Reshaping a minibinder against an SCP2 domain

The starting design is a helical minibinder of 86 residues that lays its first two helices against an SCP2 domain-containing protein from Eubacteriales. Every structure and every effect on binding described here is computed by a predictive model, not measured.

Target sequence: MTFQDAFNEIKGIFSHANVQDYRGHLAIQVTMTGEGGGTFYIEFSDGNVAIEPYDYNDHDVWFISDTNDFLQIARGEMNVVAAYTVGKVRVEGDLGKASEIQRLVGWTRH

Starting binder: SREAEEMLDEYFEMLRDMVDEGAPLIAIERLLKVIRDVFRNGGVPINEEVMELVKFIQEIIEMIEDESASREEIKELLEELIERYQ

Folding the sequences together gives this model.
Amino acid sequence: MTFQDAFNEIKGIFSHANVQDYRGHLAIQVTMTGEGGGTFYIEFSDGNVAIEPYDYNDHDVWFISDTNDFLQIARGEMNVVAAYTVGKVRVEGDLGKASEIQRLVGWTRH
Amino acid sequence: SREAEEMLDEYFEMLRDMVDEGAPLIAIERLLKVIRDVFRNGGVPINEEVMELVKFIQEIIEMIEDESASREEIKELLEELIERYQ
Repeated sequence: MTFQDAFNEIKGIFSHANVQDYRGHLAIQVTMTGEGGGTFYIEFSDGNVAIEPYDYNDHDVWFISDTNDFLQIARGEMNVVAAYTVGKVRVEGDLGKASEIQRLVGWTRH
Repeated sequence: SREAEEMLDEYFEMLRDMVDEGAPLIAIERLLKVIRDVFRNGGVPINEEVMELVKFIQEIIEMIEDESASREEIKELLEELIERYQ
């Protein structure tokens, strides 16, 4: 699996985030490791979402994980907080803002 | 907000499960930090009960980091924390 394949799937998922009433700003840097790895950002801002394969230098939150683990999280197949507690994903930055991602994306619980 | 309360309910259920399963203290500490930050920054109205919960959570985090309490003592405190939230 290539980065482009993984990125396109992730972009498709996050593009459907429920952001119509969101009036804040949340910048998320993502680094995926291993096969299909790479870096991209997700930005939620004033009812909009942007997902681009570039660095976001003053991000609020930085997620680091294996590509497959991040895909499972993005698909809602793995609970992000559970993954964080056991060390499958590294999360740096504002943990309160990081948890807002679940709400904006509508991830289901497992 | 309602969303923050739902997240906290989920996180406290996770905490109860981790305590019952004997999860490593580092995993418990990570979850406690998430819960603390939701109370502080996640849209929960600040009142005396919330401030007392945040203080209690912070004390448990510090005990884990400082290795100043036994696992049995930490477990008792976590059970008390969960009870206070319910």

On the binder's first helix, Glu3 and Met7 rest against the target's Arg103 and Ser99, while Tyr11 and Met14 meet the target's Val81. On the second helix, Ala27, Arg30 and Val34 cover the target's Tyr84 and Thr85, and Asp37 lies against the target's Leu95. Each round makes one or more replacements in the parent sequence, meaning the best binder so far.

Q: Is the variant with leucine in place of Gly42 predicted to be a stronger or weaker binder than the starting design?

A: Stronger, and it becomes the parent sequence. Position 42, on the second helix, has no steady contact with the target either way. Nearby, though, the binder's Val34 now meets the target's Leu95, Asp37 hydrogen-bonds to that leucine's backbone, and Asn41 hydrogen-bonds to the target's Asp94. Leucine favors a helix much more than glycine does, so it may steady this stretch.

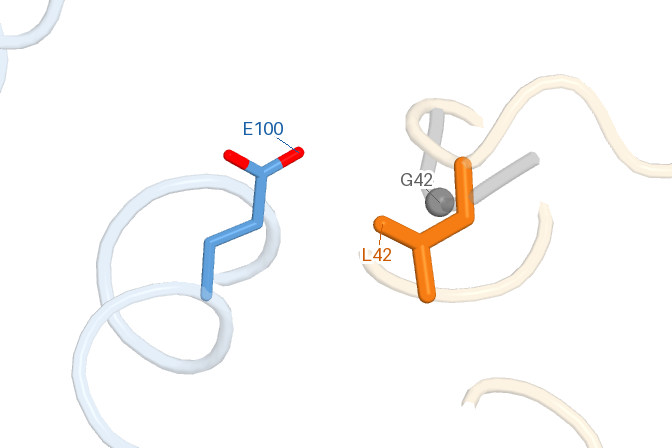
Leucine (new, orange) in place of Gly42 (old, gray), with the target's Glu100 in blue. Dashes in these pictures mark polar contacts in a single prediction; a bond that most other predictions lack is treated as absent in the text.

Q: What happens to predicted affinity with lysine in place of Gln58?

A: It holds steady, and the parent sequence stays. Neither side chain engages the target from this spot on the third helix, which probably explains why the added charge matters little.

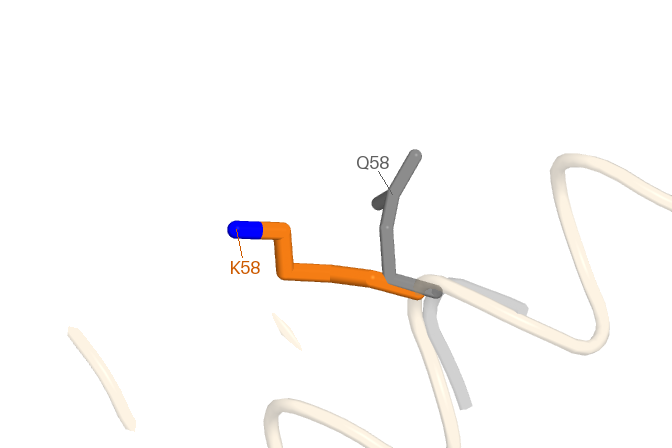
Lysine in place of Gln58, with no target residue near enough to draw.

Q: True or false: with alanine in place of Leu31, the binder is predicted to bind less well than the parent sequence.

A: True, far less well, so leucine stays. Leu31, on the second helix, only grazes the target's Val81 and Thr85, and alanine keeps just the light touch on the threonine. The binder's Met14 also loses the target's Ala82, and Ala27 loses the target's Thr85, although Val34 gains the target's Val81. The leucine's bulk may support the packing around it.

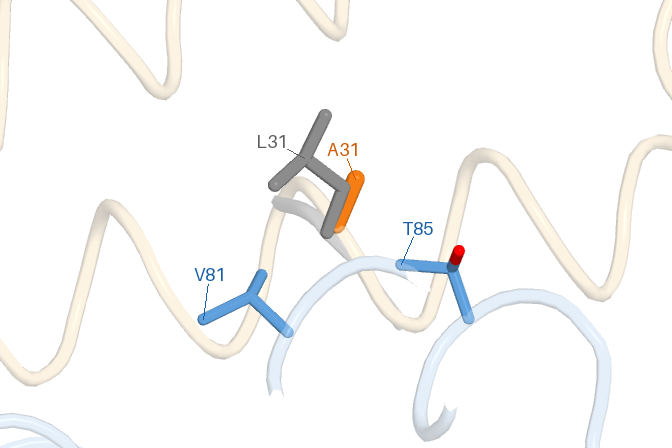
Alanine in place of Leu31, beside the target's Val81 and Thr85.

Q: With tryptophan in place of Glu3 and leucine in place of Tyr11, is modelled binding stronger or weaker?

A: Neither, it is about on par, and the pair is not kept. Tryptophan still leans on the target's Arg103 but cannot form glutamate's salt bridge. Leucine holds on to the target's Val81 while giving up tyrosine's contact with the target's Ser99 and hydrogen bond to the target's Gln102. Those links may be dispensable, or one replacement may offset the other.

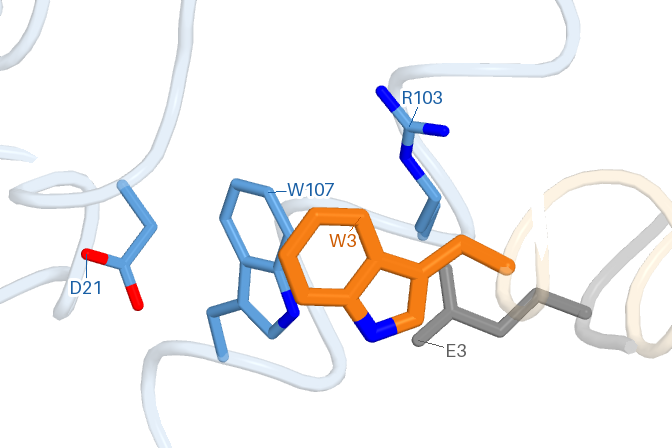
Tryptophan in place of Glu3, with the target's Asp21, Arg103 and Trp107.

Q: What happens to computed affinity with proline in place of Glu3 and glutamine in place of Arg30?

A: It falls steeply, and both are dropped. The model cannot place this binder reliably, so its contacts are unknown. In the parent sequence, Glu3 pairs with the target's Arg103, while Arg30 lies across the target's Tyr84 and Thr85 and hydrogen-bonds to the threonine's backbone. Proline can disturb a helix and glutamine has less reach than arginine, so either could contribute.

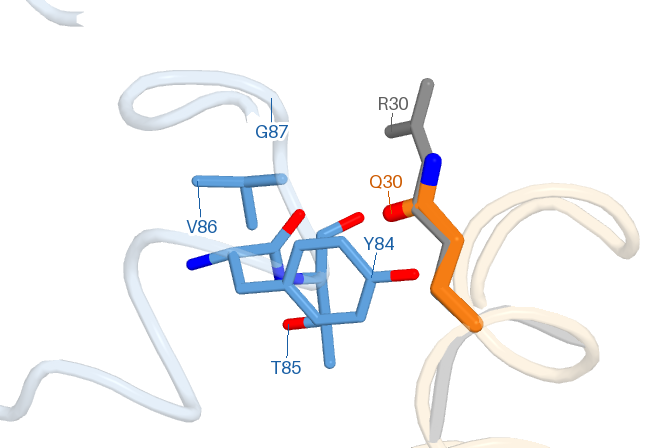
Glutamine in place of Arg30, overlaid on the earlier design's pose, with the target's Tyr84 through Gly87.

Q: True or false: with tyrosine in place of Leu25, the binder is expected to bind less well.

A: False; it is expected to bind about as well, and the parent sequence stands. Position 25 belongs to the second helix, but neither leucine nor the larger ring makes lasting contact with the target.

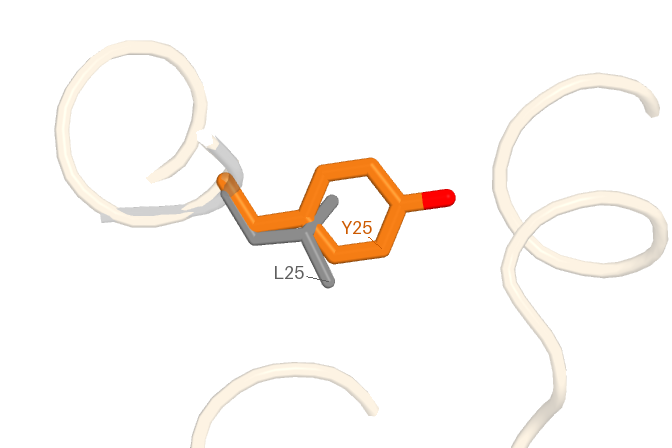
Tyrosine in place of Leu25, with no target residue within drawing distance.

Q: Does asparagine in place of Glu6 give a stronger or weaker predicted binder?

A: Neither, so glutamate stays. On the first helix, Glu6 forms a salt bridge with the target's Arg109, which neutral asparagine merely brushes. Surface salt bridges compete with water and often add little, as seems to be the case here.

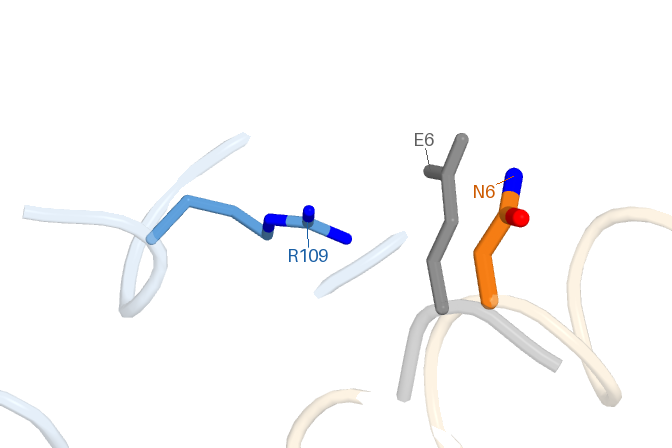
Asparagine in place of Glu6, near the target's Arg109.

Q: What happens to modelled affinity with arginine in place of Met18 and serine in place of Ala27?

A: It drops sharply, and neither is kept. Both original side chains nestle against the target's Thr85, one from each helix. Arginine hydrogen-bonds to it instead, serine only skims the target's Thr85 and Val86, and the binder's Met14 loses the target's Ala82. A hydrogen bond may be poor compensation for lost packing, though the two replacements cannot be judged separately.

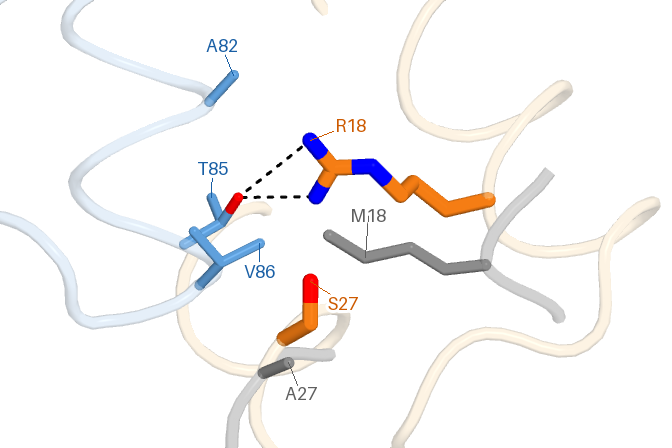
Arginine in place of Met18 and serine in place of Ala27, with the target's Ala82, Thr85 and Val86.

Q: True or false: with leucine in place of Met14 and tyrosine in place of Val34, predicted binding falls short of the parent sequence's.

A: True, by a wide margin, and both are discarded. In the parent sequence, Met14 covers the target's Val81 and Ala82, and Val34 covers the target's Tyr84 and Leu95. The variant has no trustworthy bound arrangement. Branched leucine might fit badly, or tyrosine's hydroxyl might be unwelcome on this greasy patch, but neither is tested alone.

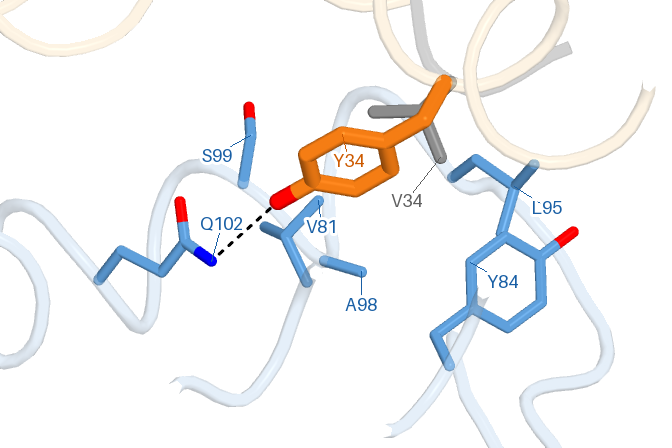
Tyrosine in place of Val34, with target residues including Val81, Tyr84, Leu95 and Ser99.

Q: With tryptophan in place of Glu3 and glycine in place of Ala27, is computed binding stronger or weaker?

A: Neither, and the parent sequence is unchanged. Tryptophan gives up the salt bridge but lies against the target's Gln102 and Arg103. Glycine, lacking alanine's methyl group, hardly reaches the target's Thr85. These effects may be small or may cancel.

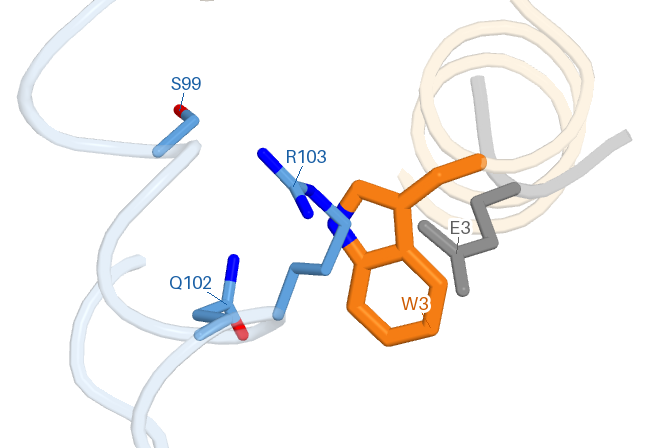
Tryptophan in place of Glu3, with the target's Ser99, Gln102 and Arg103.

Q: What happens to expected affinity with arginine in place of Glu3 and methionine in place of Leu42?

A: It holds steady, and neither is carried forward. Arginine still rests on the target's Arg103, even though like charges now replace a salt bridge, suggesting that charge matters little here. Methionine, like leucine, makes no steady target contact and suits a helix.

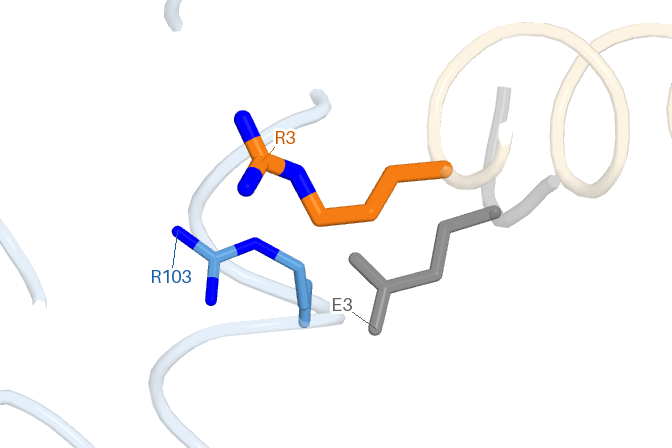
Arginine in place of Glu3, next to the target's Arg103.

Q: True or false: with glutamate in place of Ala27 and phenylalanine in place of Val34, the binder is predicted to bind less well.

A: False; it is predicted to bind better, and both join the parent sequence. Glutamate extends position 27's contact from the target's Thr85 to its Val86 as well. Phenylalanine settles on the target's Val81 and Ser99, whereas valine meets the target's Tyr84 and Leu95. The binder's Asn41 shifts its hydrogen bond from the target's Asp94 to the target's Gly96 backbone. The binder's Asp37 loses its backbone hydrogen bond but escapes the like charge of the target's Asp94. Fuller packing and less repulsion could both help, and neither replacement can take sole credit.

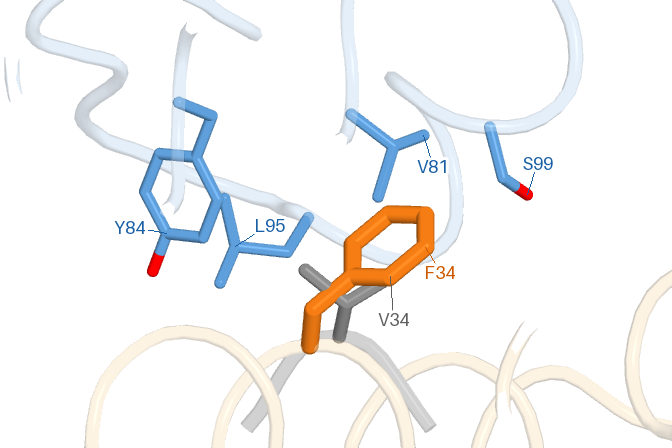
Phenylalanine in place of Val34, with the target's Val81, Tyr84, Leu95 and Ser99.

Q: Does glutamine in place of Arg30, on its own, make a stronger or weaker predicted binder?

A: Weaker, so arginine stays. Glutamine still lies on the target's Tyr84 and Thr85, but the hydrogen bonds to both are gone. Arginine's length and hydrogen-bond donors probably suit the exposed backbone near the end of this target helix.

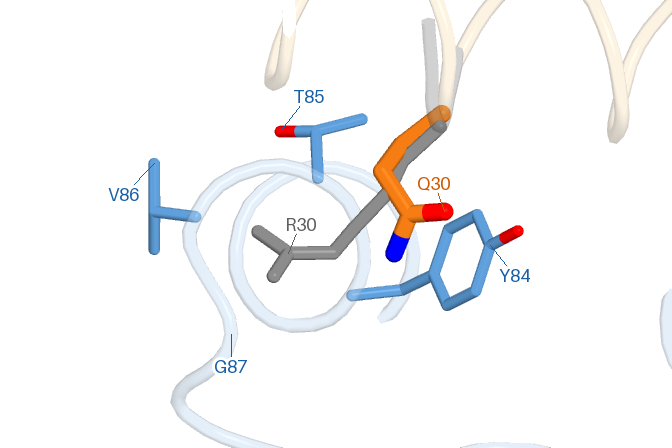
Glutamine in place of Arg30, with the target's Tyr84 through Gly87.

Q: What happens to computed affinity with leucine in place of Asp37?

A: It falls a long way, and aspartate is retained. Either side chain touches the target's Leu95, so a greasy partner might look attractive. Yet the binder's Met7 loses the target's Ser99, and Asn41 loses both its packing and its hydrogen bond at the target's Gly96. Leucine may nudge the binder out of its seat.

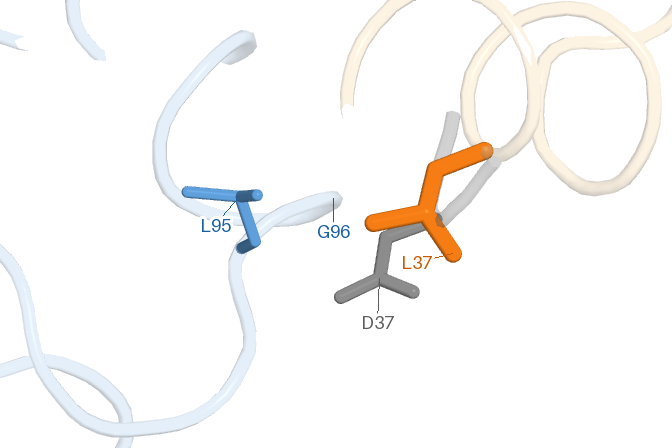
Leucine in place of Asp37, by the target's Leu95 and Gly96.

Q: True or false: with aspartate in place of Glu27, modelled binding falls short of the parent sequence's.

A: False; it is about the same, and glutamate remains. The shorter acid keeps the target's Thr85 but no longer reaches its Val86. Meanwhile, the binder's Met18 gains contact with that threonine as Leu31 loses it. Reaching the valine appears optional.

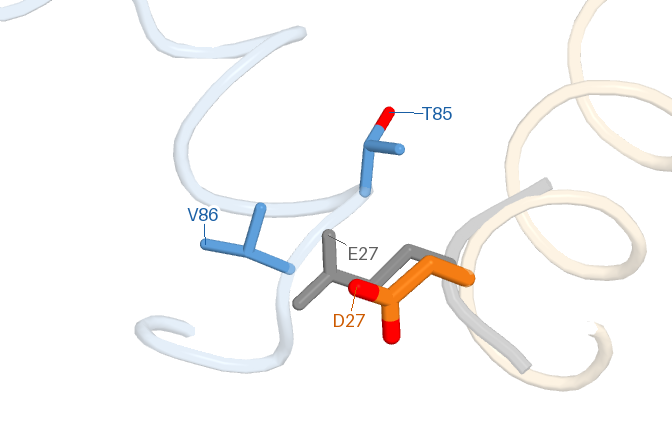
Aspartate in place of Glu27, with the target's Thr85 and Val86.

Q: With aspartate in place of Glu10 and histidine in place of Glu29, is predicted binding stronger or weaker?

A: Stronger, and both enter the parent sequence. On the first helix, Glu10 rests against the target's Arg109, which aspartate only grazes. Position 29, on the second, has no steady target contact before or after. Elsewhere, the binder's Phe34 gains the target's Leu95, and Glu3 loses its salt bridge. The ring's extra packing may help, but the contacts at the replaced positions do not explain the gain.

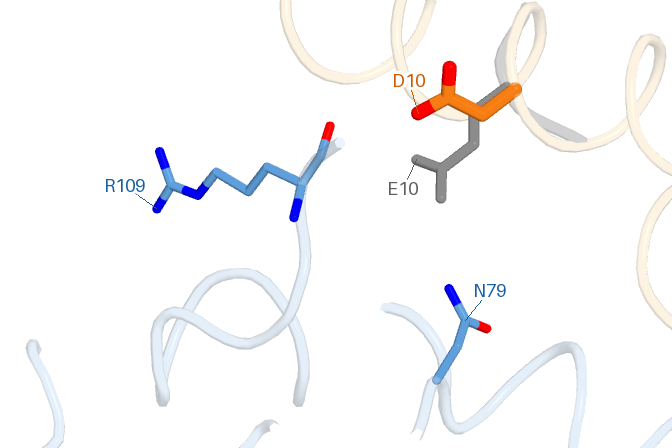
Aspartate in place of Glu10, with the target's Asn79 and Arg109.

Q: What happens to expected affinity with glutamine in place of Glu27 and isoleucine in place of Arg30?

A: It falls heavily, and the pair is dropped. No dependable placement emerges to compare with the parent sequence, where these residues span the target's Tyr84 through Val86. Isoleucine's side chain cannot donate hydrogen bonds, which makes it a plausible cause, though glutamine may contribute.

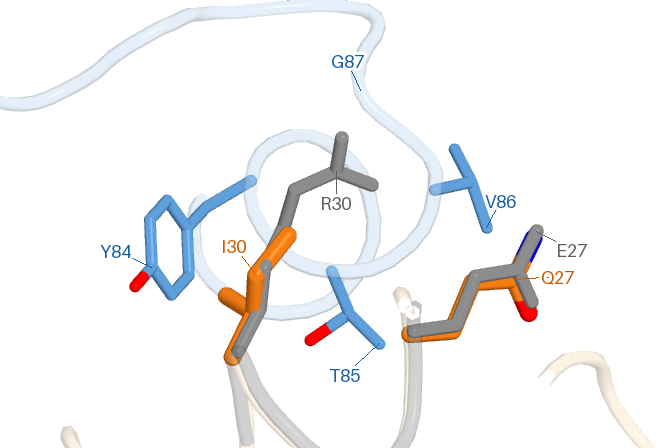
Isoleucine in place of Arg30 and glutamine in place of Glu27, overlaid on the earlier design's pose, with the target's Tyr84 through Gly87.

Q: True or false: with isoleucine in place of Arg30 and glutamine in place of Asn41, the binder is predicted to bind less well.

A: True, far less well, so neither is kept. The binder's placement is again uncertain. Besides removing arginine, this round lengthens Asn41, which in the parent sequence hydrogen-bonds to the target's Gly96 backbone and Glu100. Polar anchors at both ends of the second helix's footprint may be disturbed.

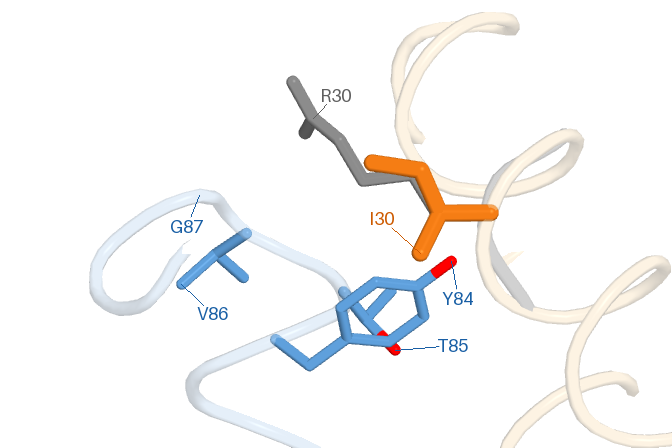
Isoleucine in place of Arg30, overlaid on the earlier design's pose, with the target's Tyr84 through Gly87.

The best design carries Asp10, Glu27, His29, Phe34 and Leu42. It is predicted to bind far better than the starting design, and its interface is modelled with confidence.

Final binder: SREAEEMLDDYFEMLRDMVDEGAPLIEIHRLLKFIRDVFRNLGVPINEEVMELVKFIQEIIEMIEDESASREEIKELLEELIERYQ

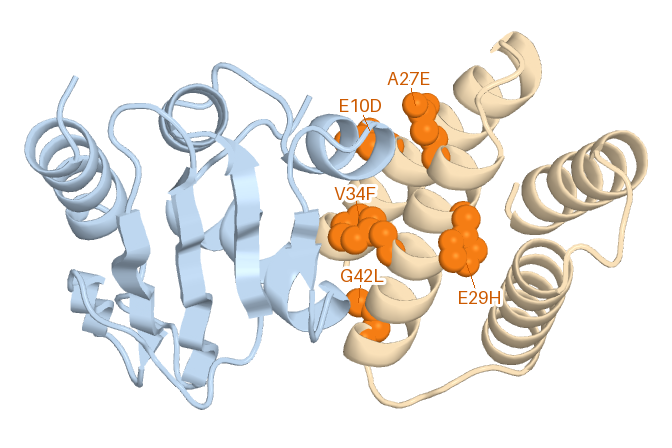
The final complex, with the target pale blue, the binder pale orange and the side chains that differ from the start as orange spheres.

For this target, the predictions favor a hydrophobic center flanked by hydrogen bonds. The binder's Met7, Tyr11, Met14 and Phe34 cover the target's Val81, Ala82, Leu95 and Ser99, apparently supported by a bulky Leu31. On one side, the predictions favor arginine at binder position 30 to reach the target's Thr85 backbone, with either acid accepted at 27. On the other, they favor keeping the short, polar Asp37 and Asn41, with a helix-forming residue at 42. Phe34 and Glu27 are supported only as a pair, as are Asp10 and His29.

Salt bridges from binder positions 3 and 6 seem to matter little. The predictions disfavor glutamine at 30, alanine at 31 and leucine at 37, as well as every pair that removes Arg30. They also disfavor arginine at 18 combined with serine at 27, and leucine at 14 combined with tyrosine at 34.